Student: The target is a DUF736 domain-containing protein from Alphaproteobacteria: MNIGTIQSNAQGHLSGSLATVMVAMTFALREVESRNEKAPRFEILTRNTGGAFVQIGALWEKASLESGECYLQGRIDDPSLTRPLPITAFKQNDGSYNVVWSRPRARQRVDAFAPAGQA

The starting nanobody is: EVQLVESGGGVVQPGGSLRLSCAASGFTIRYAALYWYRQAAGIERELIASILGSEFIYYVDSVKGRFTISRDNSENTMYLQMNSLRAEDTGLYYCAAERSSSSGGQSERYWGQGTLVTVSS

Predicted starting complex, target first:
């Protein structure tokens, strides 16, 4: 399900928003300049109530095995969250990203058809 | 080597203006979280403004509407435009930057040496 967006400004800075039932927040991406291939592409920061920036996650660049298209994957976590929020960001034609979340599910259900098991 | 150097401080009358600069070397500010702090005599250092990217900007209430933080990535410099200055704005002004470490999840904070702003009544 789509839970947010990431957009670029004229200076190339990326920022975004998330909206869920319990979370309404904005964030900025800090690009990681690293020669380490395993480093994240971006760190996810938001501003706390005192005006300082806090890191709440990171995004790695991945490539789809099927299409070769690049996307971003990572998670958001903070002591105020009950559990980490895994996110995936898919690039749109206009250069923005759609931020999506999917509920993990069992590989199959014992007693019922899983409607999303086809997709 | 990472360095932050503030400049632009000085003596100004109440109601006047100053523009502080924070020039960075050894890293690019484009990807850093950037901050201005001030410290008056006998008081702990106070965060007064911060900027990340172009859209995440914070001001403490006492400076809102009077101070403007900005950045120029091509000059690798952050600015603080201070208008309508008051006696209580007197103090040492420090810039700070936080950048991601290259090896994962740990940020490092760097400080300038400070520039003195005196608003004489």
């Amino acid at each position: 399900m789509n839970i947010g967006t990431i957009q670029s400004n004229a200076q190339g800075h990326l920022s975004g928003s998330l909206a869920t039932v319990m979370v309404a927040m904005t964030f900025a991406l800090r690009e990681v300049e690293s020669r380490n291939e395993k480093a994240p592409r971006f760190e996810i920061l938001t501003r706390n109530t005192g005006g300082a920036f806090v890191q709440i996650g990171a995004l790695w660049e991945k490539a789809s095995l099927e299409s070769g298209e690049c996307y971003l994957q990572g998670r958001i976590d903070d002591p105020s969250l009950t559990r980490p929020l895994p996110i995936t960001a898919f690039k749109q034609n206009d250069g923005s990203y759609n931020v999506v979340w999917s509920r993990p599910r069992a590989r199959q259900r014992v007693d019922a058809f899983a409607p999303a098991g086809q997709a | 080597e990472v360095q932050l150097v503030e400049s632009g401080g000085g003596v100004v009358q109440p109601g006047g203006s100053l523009r502080l600069s924070c020039a960075a070397s050894g890293f690019t500010i484009r990807y850093a979280a950037l901050y201005w702090y001030r410290q008056a005599a006998g008081i702990e250092r106070e965060l007064i403004a911060s900027i990340l990217g172009s859209e995440f900007i914070y001001y403490v209430d006492s400076v809102k509407g009077r101070f403007t933080i900005s950045r120029d990535n091509s000059e690798n410099t952050m600015y603080l435009q201070m208008n309508s200055l008051r006696a209580e704005d007197t103090g040492l002004y420090y810039c700070a930057a936080e950048r991601s470490s290259s090896s994962g999840g740990q940020s490092e904070r760097y400080w300038g040496q400070g520039t003195l702003v005196t608003v004489s009544s």

Tutor: All the structures and binding changes discussed here are computed predictions, not experimental observations.

Student: Numbering each chain sequentially, what do the nanobody replacements E55Y and F56L in CDR2 do?

Tutor: They give a large predicted loss. Originally, Glu55 hydrogen-bonds to target Ser15, while Phe56 rests against target Thr26, Phe27, Ala28 and Phe53. Leucine may cover that patch less fully, but the candidate has no reliable bound structure, and either replacement could be responsible.

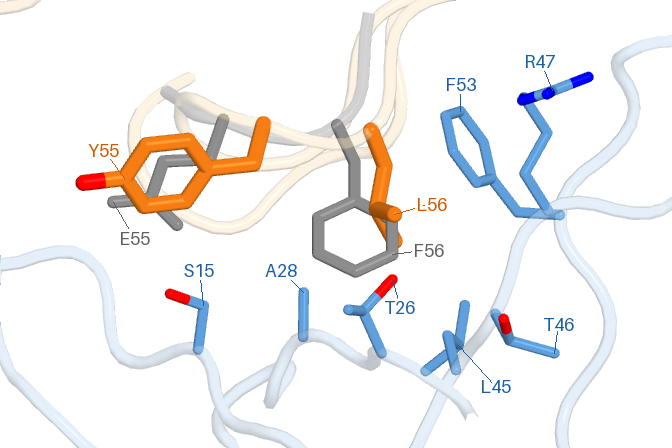
E55Y and F56L near target Ser15, Thr26, Ala28 and Phe53, with old side chains gray, new ones orange and target residues blue. In every panel, a dashed line is a polar contact in that particular model; the text counts only contacts that most of the models share.

Student: What about F56M with Y58W?

Tutor: Predicted binding is improved, and this becomes the current lead. Met56 keeps the phenylalanine's partners, and Trp58, like the tyrosine, lies against target Arg47, Gly50 and Gly51. Its broader ring may better cover the backbone exposed at those glycines, though the two replacements aren't separated.

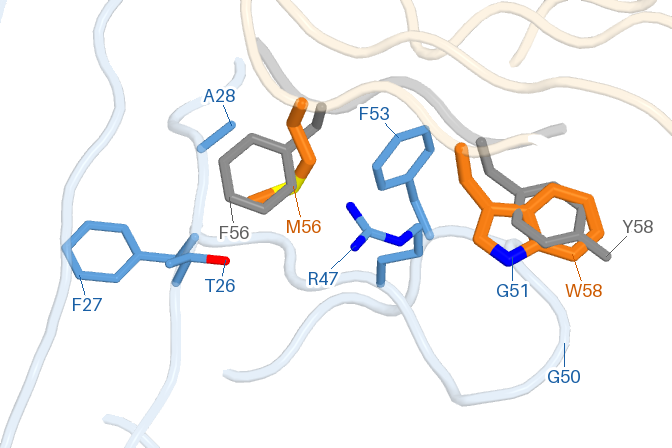
F56M and Y58W beside target Thr26, Ala28, Arg47, Gly50, Gly51 and Phe53.

Student: From that lead, how do S100V and S107N in CDR3 fare?

Tutor: The calculation disfavors them. The lead's Ser100 hydrogen-bonds to target Glu43, while Ser107 only grazes target Arg30. Valine lacks the hydroxyl for that bond, a plausible cause, although the candidate's placement is uncertain.

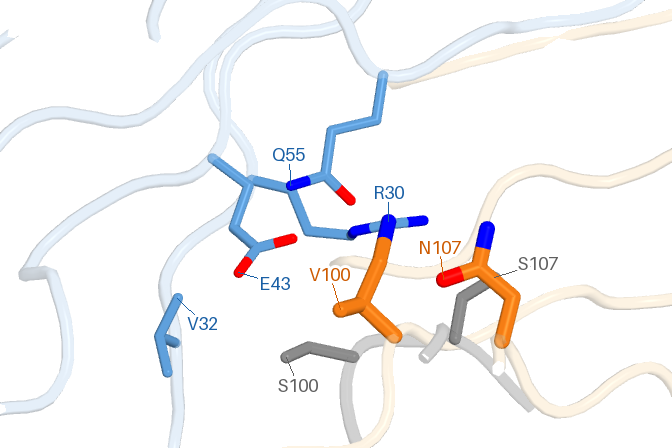
S100V and S107N with target Arg30, Val32, Glu43 and Gln55.

Student: And S50V, I57Q and S100Y together?

Tutor: Predicted binding is sharply reduced, with no dependable pose. In CDR2, Ser50 hydrogen-bonds to the backbone of target Gly51 and touches target Phe53, whereas Ile57 just brushes target Arg47. Valine cannot make that side-chain bond, and Tyr100 may be too long to reproduce serine's bond to target Glu43.

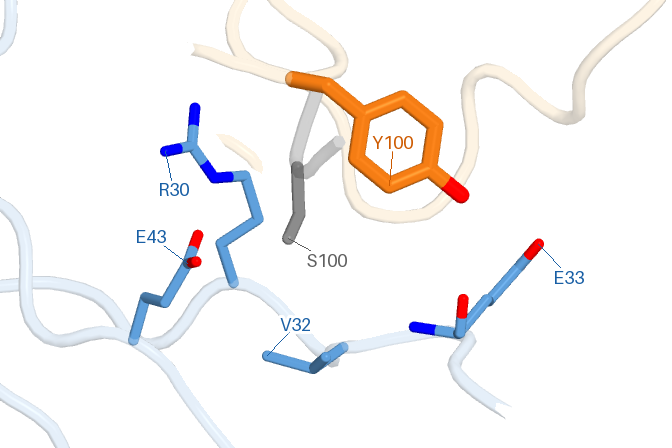
S100Y overlaid on the lead's pose, near target Arg30, Val32, Glu33 and Glu43.

Student: What if S50V and S100Y come with I57W?

Tutor: That is also a large predicted loss, again without a trustworthy structure. With either glutamine or tryptophan at binder position 57, both hydrogen-bonding serines are gone, so suspicion falls on the shared replacements.

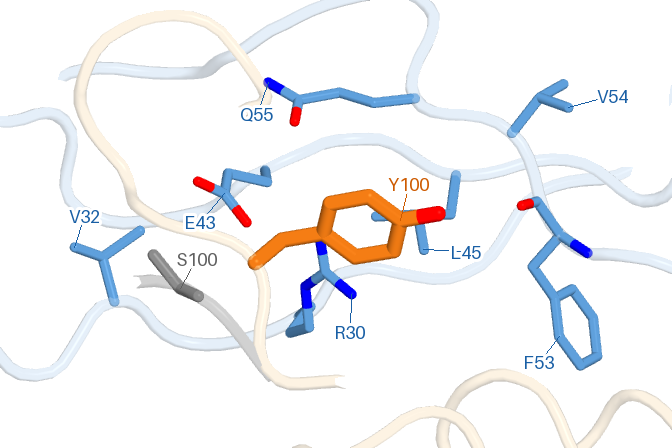
S100Y superimposed on the lead's pose, with target Arg30, Glu43, Leu45 and Phe53.

Student: How about A33E in CDR1 with W58E?

Tutor: The calculation strongly disfavors the pair and cannot place it reliably. The lead's Ala33 touches target Phe53, a nonpolar setting that probably suits a charge poorly. Glu58 might attract target Arg47, but it gives up the ring covering that residue and the nearby glycines.

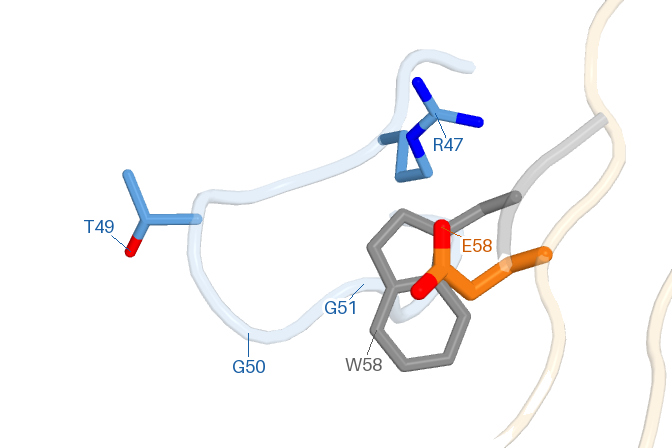
W58E beside target Arg47, Thr49, Gly50 and Gly51.

Student: What happens with R30P, Y35N and S50G?

Tutor: Predicted binding is greatly reduced. In the lead's CDR1, Arg30 hydrogen-bonds with target Gln11 and His13, and Tyr35 lies against target Ala52 and Phe53, bonding to the latter's backbone. Proline constrains the loop, asparagine has less reach, and Gly50 lacks the hydroxyl for target Gly51. Without a credible pose, any of these could matter.

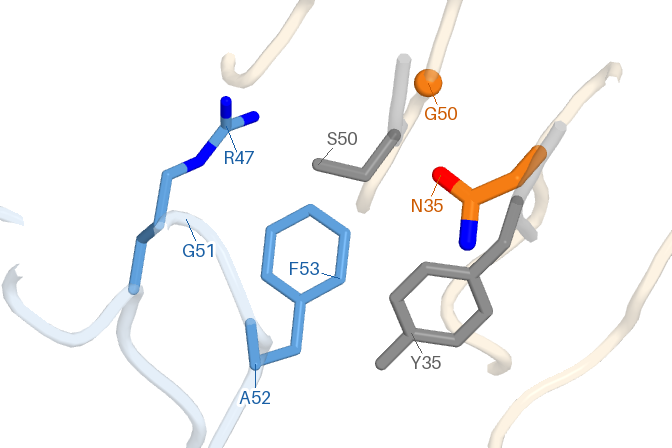
Y35N and S50G near target Arg47, Gly51, Ala52 and Phe53.

Student: And Y35N alongside I57A and S107G?

Tutor: A large predicted loss follows, and the binding arrangement is unresolved. The lead's Ile57 and Ser107 hardly reach the target, so the likeliest cause is removing Tyr35's ring and hydrogen bond at target Phe53.

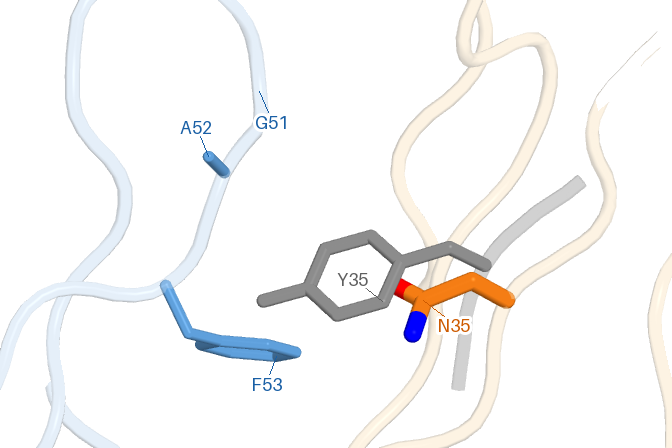
Y35N with target Gly51, Ala52 and Phe53.

Student: What do M56I and E98F do?

Tutor: They are strongly disfavored by the calculation, which finds no convincing complex. Isoleucine branches near the backbone and may fit the target's Thr26 to Ala28 strand less easily than methionine. In CDR3, Glu98 bonds to target Arg30 through its own backbone, so phenylalanine might interfere by shifting the loop or removing a helpful charge.

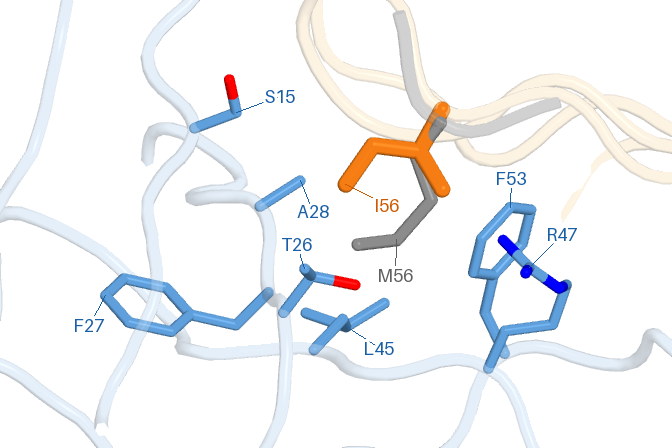
M56I overlaid on the lead's pose, beside target Thr26, Phe27, Ala28 and Phe53.

Student: How does the candidate with Y31K, S50Y and M56V compare?

Tutor: Its predicted binding is much reduced, and its contacts are uncertain. The lead's Tyr31 meets target Glu31 and Glu33, where lysine seems reasonable. However, Tyr50 may crowd the serine's place beside target Gly51, and Val56 may be too short for methionine's patch.

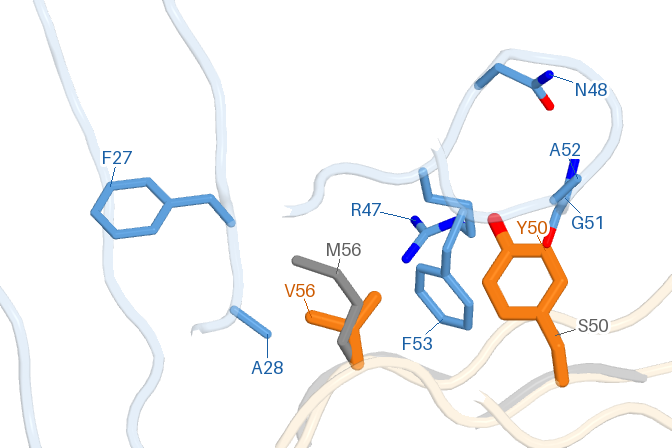
M56V and S50Y placed on the lead's pose, near target Ala28, Arg47, Gly51 and Phe53.

Student: What about R99K and S102N?

Tutor: Predicted binding is essentially unchanged, so the current lead stays. Binder position 99 skims target Arg30 with either side chain, and position 102 goes from grazing target Glu33 and Ser34 to grazing only Ser34. Such marginal contacts seem to tolerate similar polar residues.

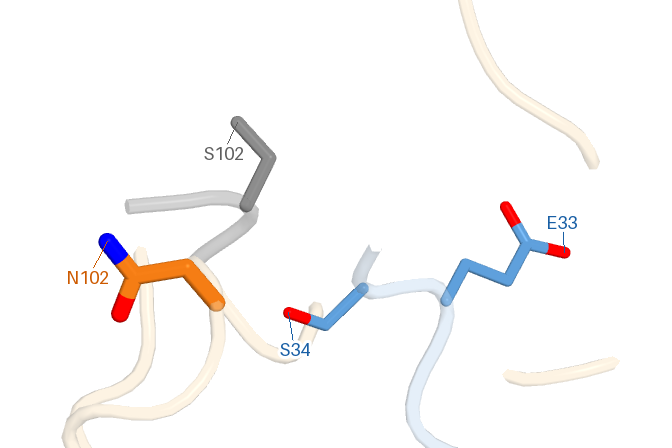
S102N beside target Glu33 and Ser34.

Student: And E98Y with R99Y?

Tutor: This pair brings a large predicted loss. Adjacent aromatic rings might distort CDR3 and disturb the bond from Glu98's backbone to target Arg30, but there is no reliable structure to confirm that.

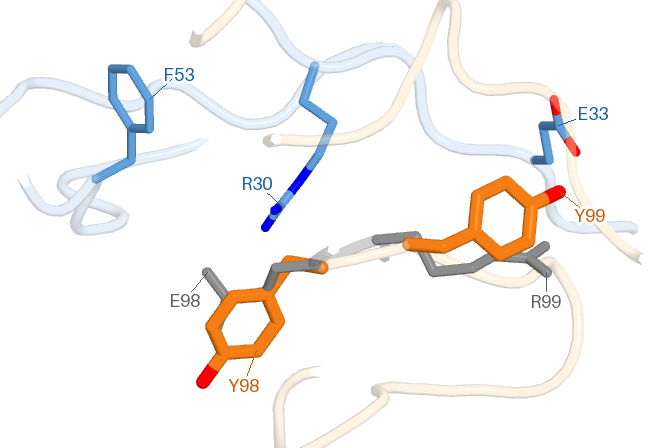
E98Y and R99Y overlaid on the lead's pose, with target Arg30, Glu33 and Phe53.

Student: What comes of L52F and M56W in CDR2?

Tutor: A large predicted gain makes this the current lead. Phe52 keeps leucine's contacts with target Ala28, Leu45 and Phe53 and adds Leu29 and Arg30. Trp56 covers methionine's patch, reaches target Arg47 and hydrogen-bonds to target Ser15. Elsewhere, binder Glu55 settles against target Asn9, while binder Asn73 loses its bond to target His13. Together, the larger rings probably cover the target's strands more fully, with tryptophan also supplying a hydrogen-bond donor.

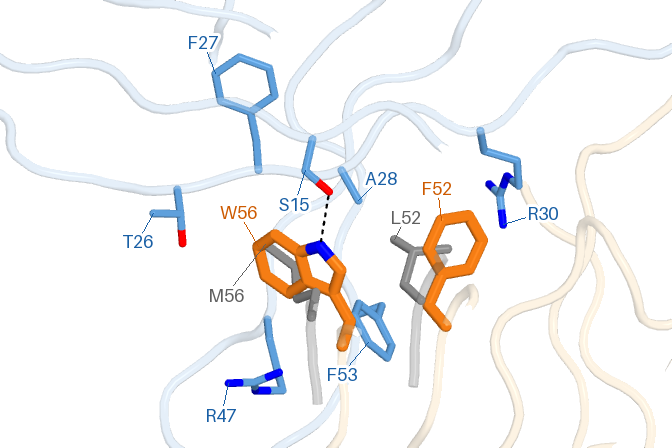
L52F and M56W among target Ser15, Thr26, Ala28, Arg30, Arg47 and Phe53.

Student: From there, what about W56M with I57Y?

Tutor: Predicted binding is sharply reduced. Met56 still covers the patch but loses the bond to target Ser15. Binder Ser54 also loses its bond to target Gln11, and binder Glu55 its contact with target Asn9. A new bond from Tyr57's backbone to target Arg47 apparently cannot compensate, which suggests that Trp56 matters.

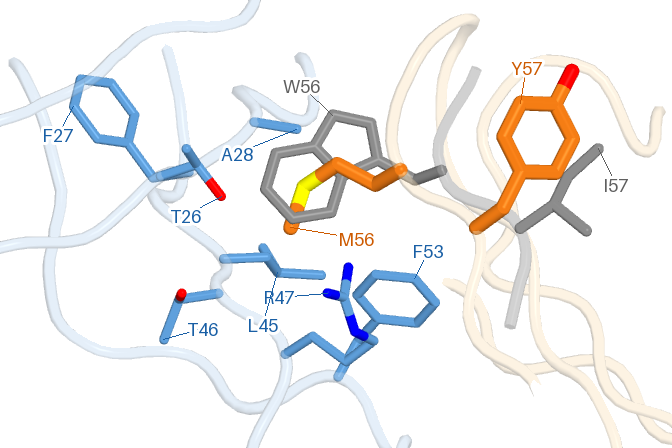
W56M and I57Y near target Thr26, Ala28, Thr46, Arg47 and Phe53.

Student: How do S50T and I57W fare?

Tutor: The calculation strongly disfavors them. Thr50 retains the bond to target Gly51's backbone, and Trp57, like isoleucine, only brushes target Arg47. The contacts don't explain this result.

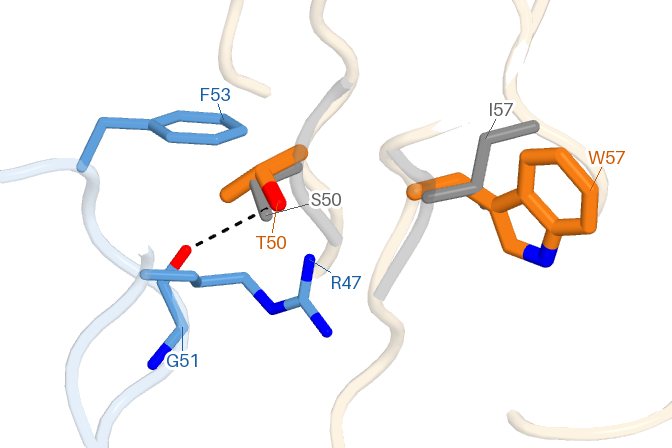
S50T and I57W with target Arg47, Gly51 and Phe53.

Student: And Y35L with S100I?

Tutor: The predicted loss is large, with no dependable placement. Neither aliphatic side chain can reproduce the hydrogen bonds from Tyr35 to target Phe53's backbone or from Ser100 to target Glu43, which may be why.

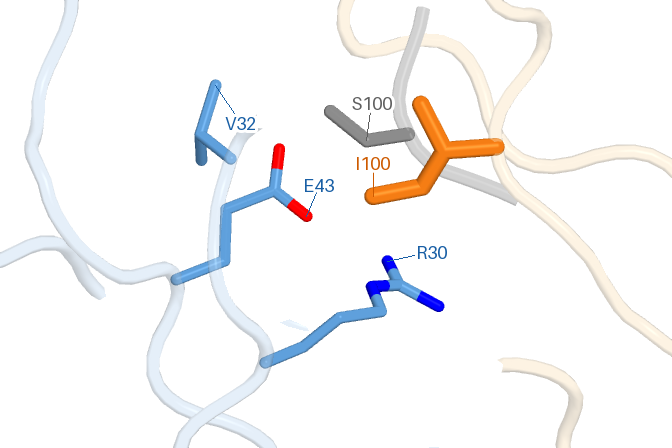
S100I beside target Arg30, Val32 and Glu43.

Student: What do S54T, S100R and S107V give?

Tutor: Predicted binding is reduced. Thr54 keeps serine's bond to target Asn9 but trades the one to Gln11 for packing against Gln11 and His13. Arg100 forms a salt bridge with target Glu43 and a hydrogen bond to Gln55, while Val107 stays peripheral. Those additions may not repay the lost bond or the cost of immobilizing arginine.

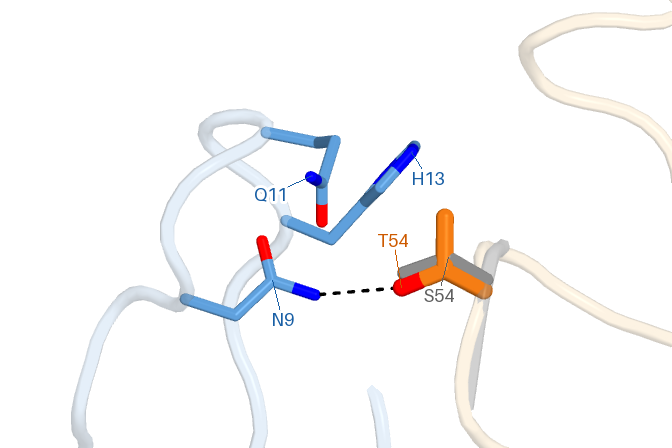
S54T near target Asn9, Gln11 and His13.

Student: What about Y31N, A33V and G105F?

Tutor: The calculation favors this candidate, which becomes the current lead. Asn31 gives up tyrosine's contact with target Glu33 but stays against Glu31 and bonds to its backbone. Val33 offers target Phe53 more nonpolar surface than alanine. Whereas Gly105 only grazes target Gln55, Phe105 lies against the target loop of Lys38, Ala39 and Pro40. Binder Ser100 also gains contact with target Val32, and the backbones of binder Ser102 and Ser103 bond to target Ser34. CDR3 may be better seated, but no single replacement can take the credit.

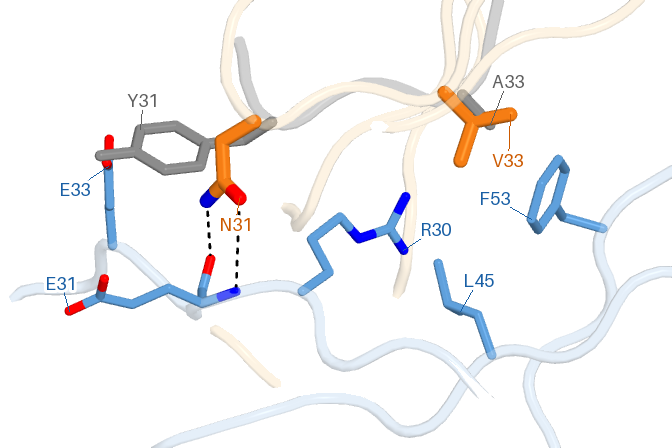
Y31N and A33V with target Arg30, Glu31, Glu33, Leu45 and Phe53.

Student: Which design is best overall?

Tutor: That one, with a large predicted gain over the start and a confidently modelled interface. It carries Y31N, A33V, L52F, F56W, Y58W and G105F: EVQLVESGGGVVQPGGSLRLSCAASGFTIRNAVLYWYRQAAGIERELIASIFGSEWIWYVDSVKGRFTISRDNSENTMYLQMNSLRAEDTGLYYCAAERSSSSGFQSERYWGQGTLVTVSS

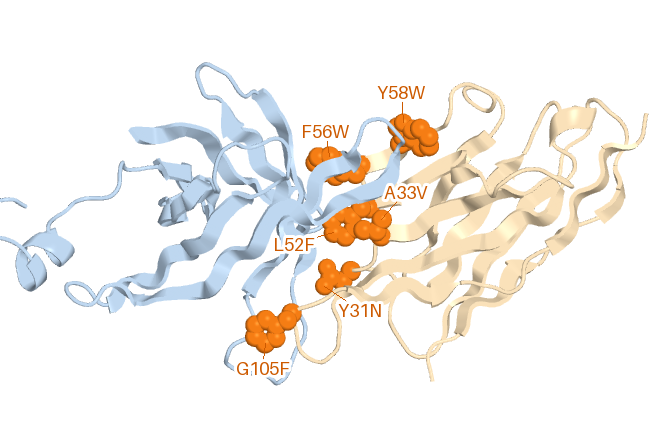
The final complex, with the target pale blue, the binder pale orange and side chains that differ from the start as orange spheres.

Student: So what does this target want from a binder?

Tutor: The predictions favor broad aromatic coverage from CDR2: Phe52 and Trp56 over target Ala28 and Phe53, with Trp56 also bonding to Ser15, and Trp58 over target Arg47, Gly50 and Gly51. In CDR1, a small nonpolar residue at 33 and tyrosine at 35 complete the surroundings of target Phe53. Binder Asn31 and Phe105, favored together with Val33, engage target Glu31 and the Lys38 to Pro40 loop.

They also favor keeping small hydroxyl side chains at binder positions 50, 54 and 100, facing target Gly51, the Asn9 and Gln11 pair, and Glu43, respectively. The things to avoid, judging from combined replacements, are enlarging those serines, losing Tyr35, and putting glutamate at 33 and 58, branched aliphatic residues at 56 or aromatic rings at 98.